# A nanobody against a biotin carboxyl carrier protein

## The starting interface

The starting design was a 125-residue nanobody set against the biotin carboxyl carrier subunit of acetyl-CoA carboxylase from the Terrabacteria group. All structures and binding outcomes described here were computed rather than measured.

Target: MEIVAPLTGNVWRILVSEGDVVSAGDTLVILESMKMEINVDTVFDGTVVKILKQEGEMVQGDEPLIILD

Starting nanobody: EVQLVESGGGLVQPGGSLRLSCAASGFTVSSYLMAWFRQAPGKEREGVSGIVSRVNFTYYADSVKGRFTISSDNAKNTVYLQMNSLRPEDTAVYYCARVDESELVSPYSFDGIYWGKGTLVTVSS

Folding the sequences together gives this model.
């Protein structure tokens, strides 16, 4: 399961680590775009398998950010 | 030709409601990030809310969460901002925007944003 960027922005904060257990509605990433902070929440319950991006990295809409199991 | 025409602004008392409309032409709103910004006198233009309707994603500035709702009517090619529980601090010119995400190269840039003319909202006690 992939959590993707809902819009283009800079990865400002990654709030989880590999191995963390998350629930639907949890915020995993905060993006910066157009001088706003925009939360990226999971719609899935799961465990963080891999974090594909780093803080400070620009991402495009639909780019994968995090893999959950 | 890309055009964005805002309407629905006006004078309203605190606690009141207004619905802003943004009629778009020259492109399909469902294909873009559509957003509302506002600018109060003497302040920088700031983001209010946005919608990416193809993936059912919306976001809001903290100052308006729970009071404002962005939506789209894709058949009418129109984006709306329902503003409830208005406060004097919401007084501003409100701008509809189409965001060309491929042209956003920085989180601090408004390059790639197409602006409407704006509609004035005044909330007066």
């Amino acid at each position: 399961m992939e959590i993707v960027a809902p819009l283009t922005g800079n990865v400002w904060r990654i709030l989880v680590s590999e191995g963390d257990v998350v629930s639907a509605g949890d915020t995993l990433v905060i993006l910066e775009s157009m001088k706003m902070e925009i939360n990226v929440d999971t719609v899935f319950d799961g465990t963080v398998v891999k974090i594909l991006k780093q803080e400070g990295e620009m991402v495009q809409g639909d780019e994968p950010l995090i893999i959950l199991d | 030709e890309v055009q964005l025409v805002e309407s629905g602004g006006g004078l309203v008392q605190p606690g009141g409601s207004l619905r802003l409309s943004c009629a778009a032409s020259g492109f399909t709103v469902s294909s873009y990030l559509m957003a509302w910004f506002r600018q109060a006198p003497g302040k920088e233009r700031e983001g209010v809310s946005g919608i990416v309707s193809r993936v059912n994603f919306t976001y809001y500035a903290d100052s308006v969460k729970g009071r404002f709702t962005i939506s789209s009517d894709n058949a009418k090619n129109t984006v709306y901002l329902q503003m409830n529980s208005l406060r004097p601090e919401d007084t501003a010119v409100y701008y509809c925007a189409r965001v060309d995400e491929s042209e956003l190269v920085s989180p601090y840039s408004f390059d790639g944003i197409y602006w409407g003319k704006g509609t004035l909202v005044t909330v007066s006690s």

Residues are numbered sequentially along each chain, without antibody-specific numbering, and every swap was in the nanobody.

The nanobody surrounded the target's M34 with L33 from CDR1, F37 from the framework, and V99, L104, F110 and I113 from CDR3. Its E44 and R54 formed salt bridges with target K35 and D62, respectively. F57 and Y59 of CDR2 covered a hydrophobic patch around target L7 and I38, while CDR3 also reached target T8 and E32. Each mutant was compared with the working design, the best found up to that point.

## CDR2 and the residues around target M34

The first mutant, F57H, V99W and Y108N, was predicted to weaken binding greatly. No reliable pose emerged, so its contacts could not be read. The nanobody's F57 had rested on target P6, L7 and I38, V99 on M34, and Y108 had hydrogen-bonded to E32. Histidine is polar for that patch, tryptophan bulky and asparagine short, so any of them could have contributed.

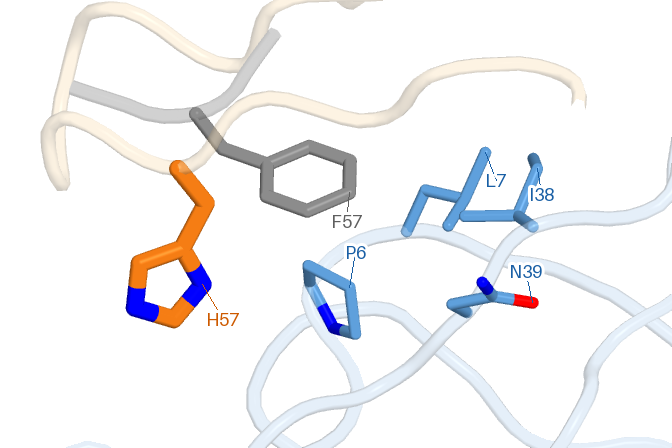
F57H near target P6, L7 and I38, with the old side chain gray, the new one orange and target residues blue. Here and below, any dashes link polar atoms that lie close in one sampled model; only those that persist from model to model count as bonds in the text.

L33F, Y59W and Y108F also brought a large predicted loss, with no settled pose. The first two enlarged side chains that had packed against target L7, possibly crowding it, and the third removed the hydroxyl available to target E32.

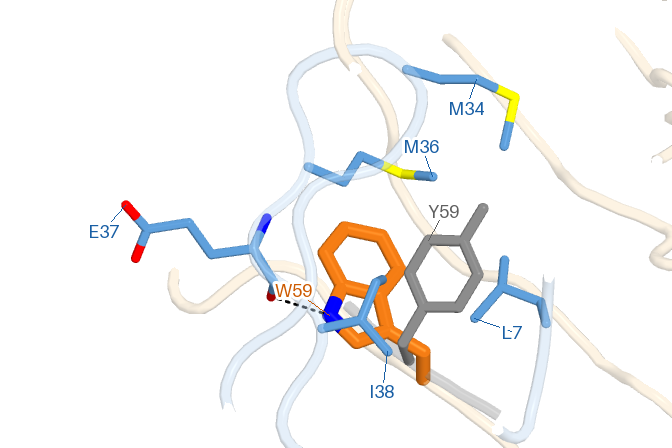
Y59W near target L7, M36 and I38.

With S106Y and F110I in CDR3, predicted binding fell sharply. Position 106 only grazed target M58 before and after, but I110 lost phenylalanine's hold on target M34 and K35. The nanobody's F37 and L104 also left M34, and its E44 salt bridge broke, suggesting a wider disturbance.

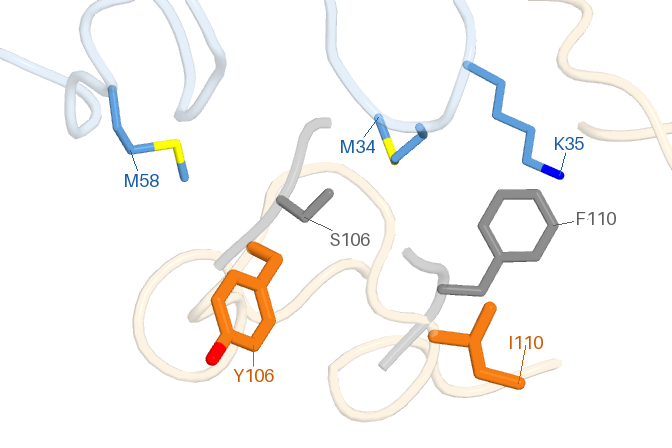
S106Y and F110I with target M34, K35 and M58.

F57M with V105G was predicted to bind far more weakly and could not be placed reliably. Methionine kept position 57 hydrophobic but gave up the flat ring. The nanobody's V105 had scarcely met target M58, although glycine there may have loosened CDR3.

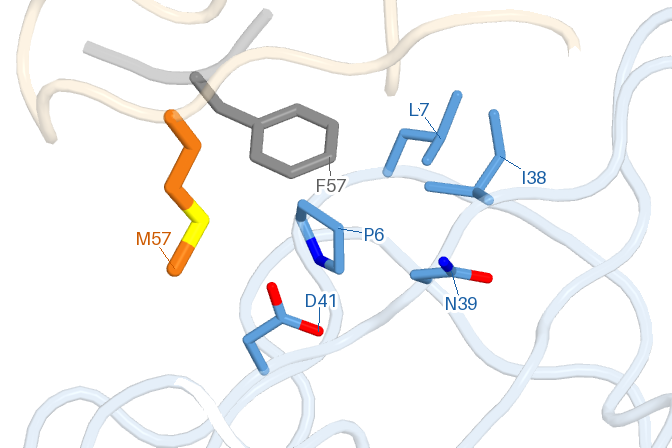
F57M near target P6, L7 and I38.

F110L and I113L were predicted to strengthen binding, and both entered the working design. The partners stayed the same: L110 packed against target M34 and K35, and L113 against M34. The contacts do not explain the gain, though leucine may have fitted more closely around the methionine.

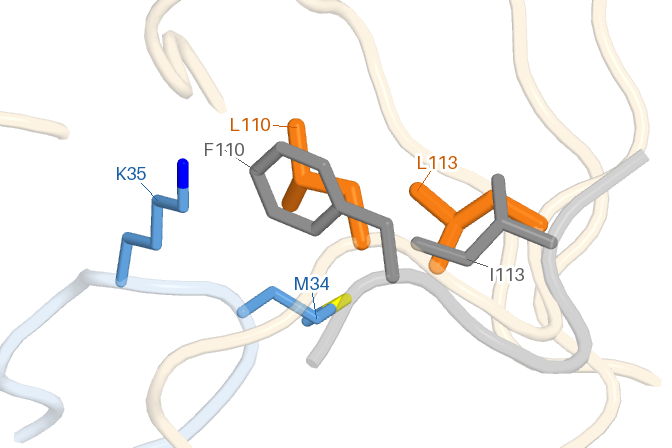
F110L and I113L beside target M34 and K35.

Pairing F57I with Y108V weakened predicted binding severely and left no dependable pose. Short, branched side chains replaced the rings that had met the target's hydrophobic patch and E32, and valine could offer no side-chain hydrogen bond.

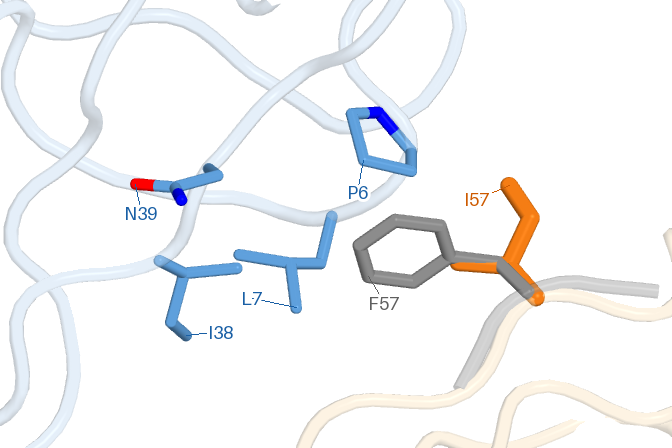
F57I laid onto the earlier design's pose, near target P6, L7 and I38.

P107L and L110V produced a steep drop in predicted binding. The nanobody's P107 had packed on target N10 and E32 and made backbone hydrogen bonds with M34 and K35. Leucine lay against target G9, N10 and M58 and lost the K35 bond. V110 made no lasting contact, and the nanobody's L104 and L113 came off M34. Like isoleucine earlier, valine branches close to the backbone, which may suit position 110 poorly.

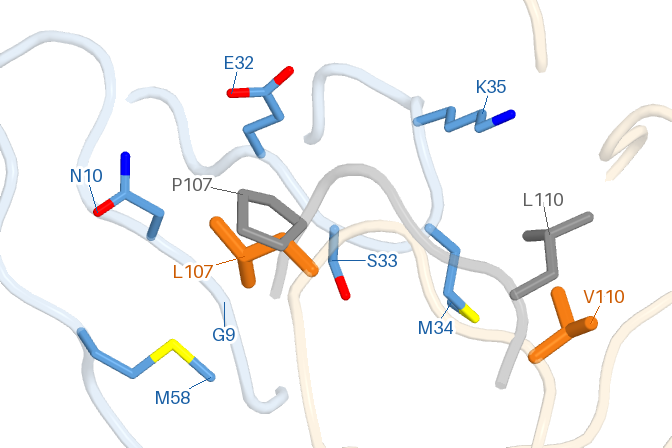
P107L and L110V with target N10, E32, M34 and K35.

The combination of F57I, Y59W and Y108T was expected to bind much more weakly, again without a trustworthy pose. It reshaped both CDR2 residues over target I38 and shortened the side chain facing E32, so no single cause could be assigned.

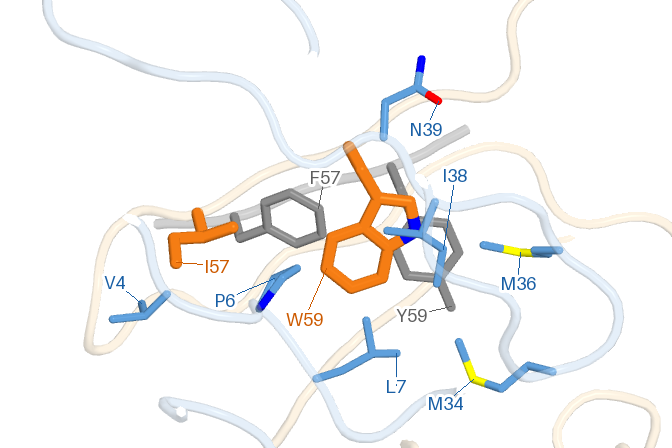
Y59W and F57I near target P6, L7, M36 and I38.

## CDR3 and the loops at target T8 and Q60

V99R and Y108H strengthened predicted binding and were carried forward. Where valine had only packed on target M34, R99 kept that contact and hydrogen-bonded to target S33 and the T8 backbone. Arginine's long aliphatic stem and polar tip plausibly suited this mixed surface. H108 gave up the hydrogen bond to target E32 and merely brushed it, so arginine seems the likelier source of the gain, though it was not isolated. The nanobody's Y59 also reached target M34, S102 gained a backbone bond to Q60, and E101 rearranged its contacts with T8.

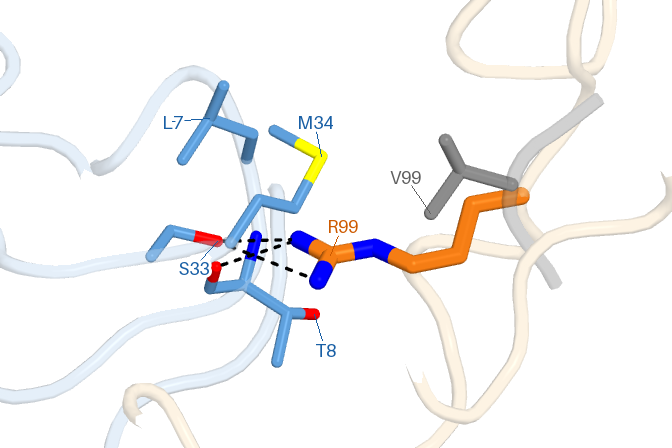
V99R among target L7, T8, S33 and M34.

For L104M with V105I, the prediction was weaker binding. The nanobody's L104 by then lay across target M58, V59 and Q60, whereas methionine held only M58. I105 lost valine's faint contacts. A regained hydrogen bond from the nanobody's E101 to target T8 apparently did not offset the reduced packing.

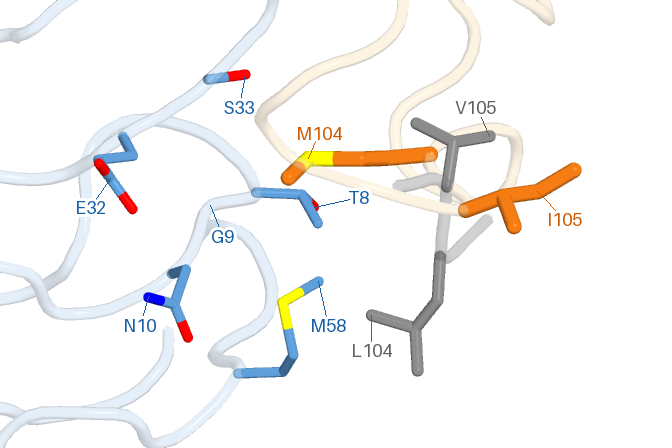
L104M and V105I near target T8 and M58, with the old binder laid onto the new pose.

V55Y, E101L and S109Q were predicted to weaken binding markedly. Y55 gained packing on target V4, P6 and D62 and a hydrogen bond to D62, while Q109 stayed peripheral. L101 kept its own backbone bonds but lost glutamate's packing on target L7 and its side-chain bond to the T8 backbone. The nanobody's R99 lost that backbone too, and Y59 left L7 and M34. These central losses probably outweighed the gains at the edge.

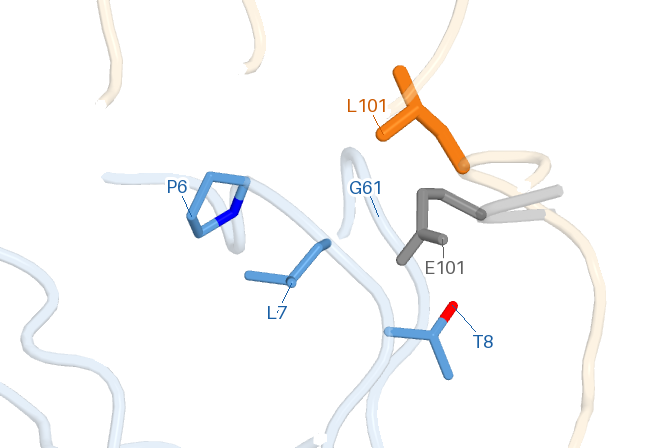
E101L near target L7, T8 and G61.

## The rim at target E32 and D62

V52I, H108Y and L113I gave far weaker predicted binding and no credible pose. The nanobody's V52 had only skimmed target P6, and L113 had packed on M34. Both Y108 and I113 had been accommodated in the starting design, so the larger I52 or the altered surroundings may have been responsible.

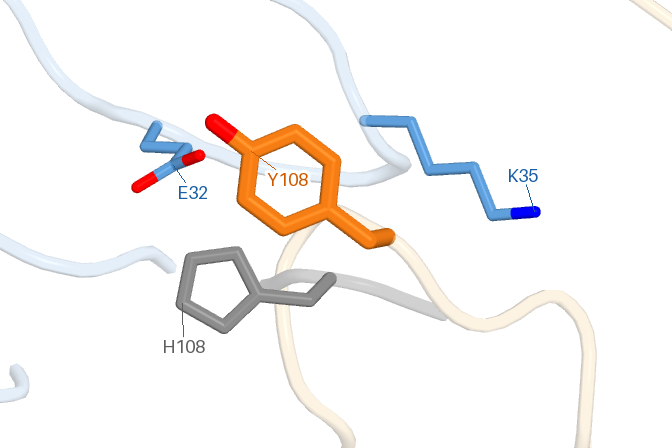
H108Y laid onto the earlier design's pose, near target E32 and K35.

V55H, E103T and H108Y were predicted to strengthen binding, and all three joined the working design. H55 turned a marginal contact into packing on target P6 and a hydrogen bond to D62. Y108 recovered its packing and hydrogen bond with target E32, showing that tyrosine was not inherently the previous mutant's problem. T103 lost a backbone bond to target T8, and F57 slipped off L7. The bonds to the acidic rim may have more than compensated.

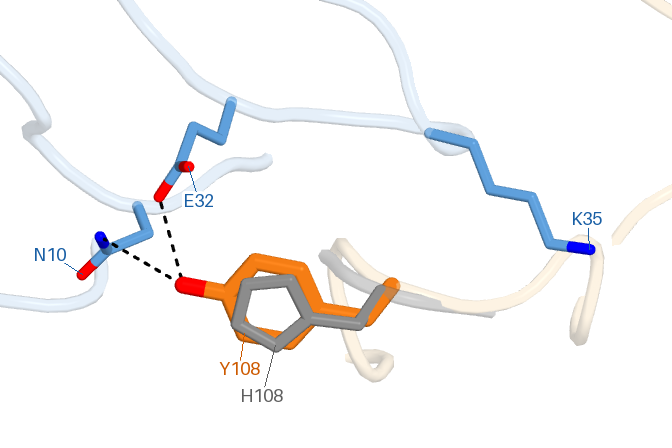
H108Y near target N10, E32 and K35.

A large predicted loss followed S102A, P107A and S109R, with no well-defined pose. The nanobody's S102 had bonded to target Q60 through its backbone, which alanine retains, and S109 had made little contact. Losing the rigid P107 may have unsettled the backbone pairing with target M34 and K35.

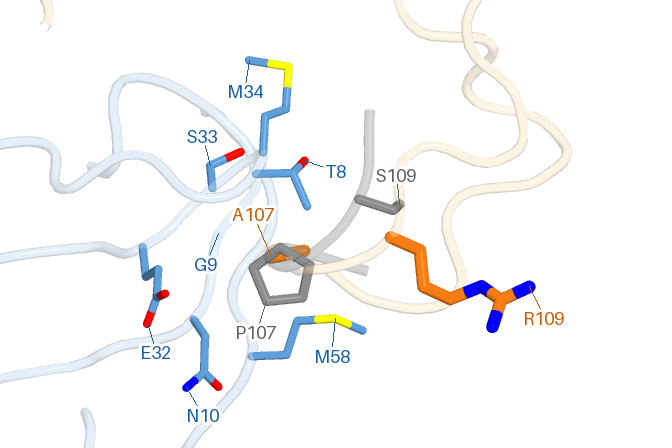
P107A and S109R near target N10, E32 and M34.

Y59F, V105L and S109W weakened predicted binding considerably. F59 kept all of tyrosine's packing partners, L105 remained marginal, and W109 found no stable contact. Despite small gains near target T8 and G9, the nanobody lost its E44 salt bridge and its backbone bonds to target Q60 and G61, perhaps because the larger residues displaced CDR3.

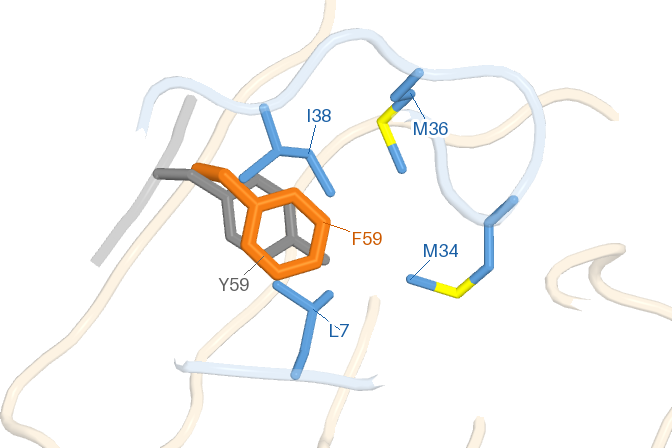
Y59F against target L7, M34, M36 and I38.

H55N with S109Y was likewise predicted to bind far more weakly. N55 bonded to the backbone of target P6 but lost histidine's packing and its bond to D62, and Y109 did not engage the target. The nanobody's E101 gained a side-chain bond to target T8 but lost its L7 packing and its own backbone bonds to T8 and G61.

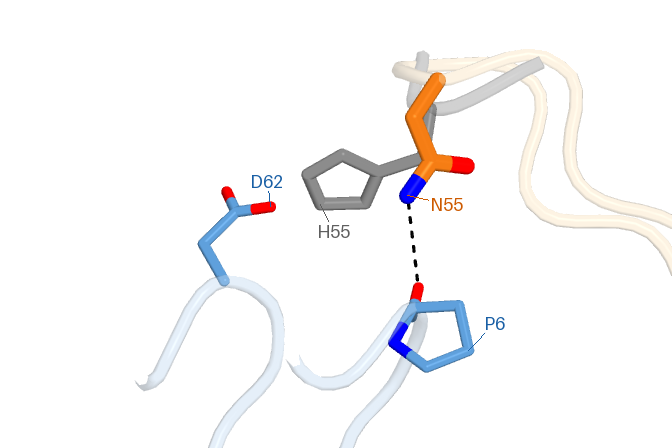
H55N near target P6 and D62, with the old binder laid onto the new pose.

## The whole interface

The best design carried V55H, V99R, E103T, F110L and I113L, with position 108 back at tyrosine. It had a confidently modelled interface and was predicted to bind far more strongly than the starting design.

Final nanobody: EVQLVESGGGLVQPGGSLRLSCAASGFTVSSYLMAWFRQAPGKEREGVSGIVSRHNFTYYADSVKGRFTISSDNAKNTVYLQMNSLRPEDTAVYYCARRDESTLVSPYSLDGLYWGKGTLVTVSS

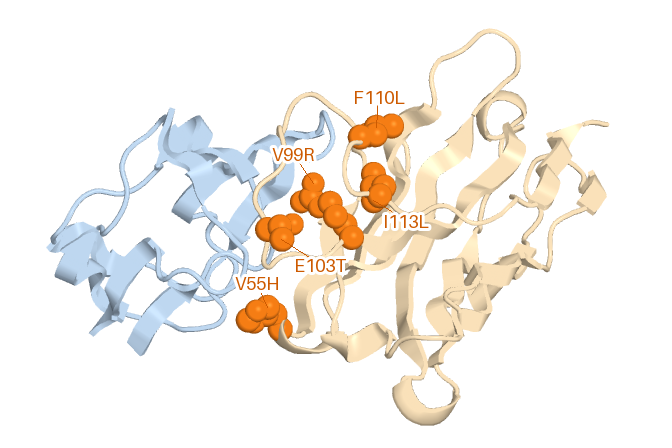
The final complex, with the target pale blue, the nanobody pale orange and side chains that differ from the start as orange spheres.

The predictions favor a hydrophobic enclosure for target M34, built from the binder's L33, F37, L110 and L113, with aromatic F57 and Y59 over the neighboring patch and L104 across target M58 to Q60. They favor polar side chains that can also pack: R99 and E101 at the target's T8 backbone, H55 at D62 and Y108 at E32. The binder's P107 backbone pairing and its E44 and R54 salt bridges complete the site.

They argue against replacing the binder's F57 or P107, putting isoleucine or valine at 110, or enlarging S109. Every mutant with such a swap was predicted to bind much more weakly, although each also carried other swaps, so these cautions remain inferences.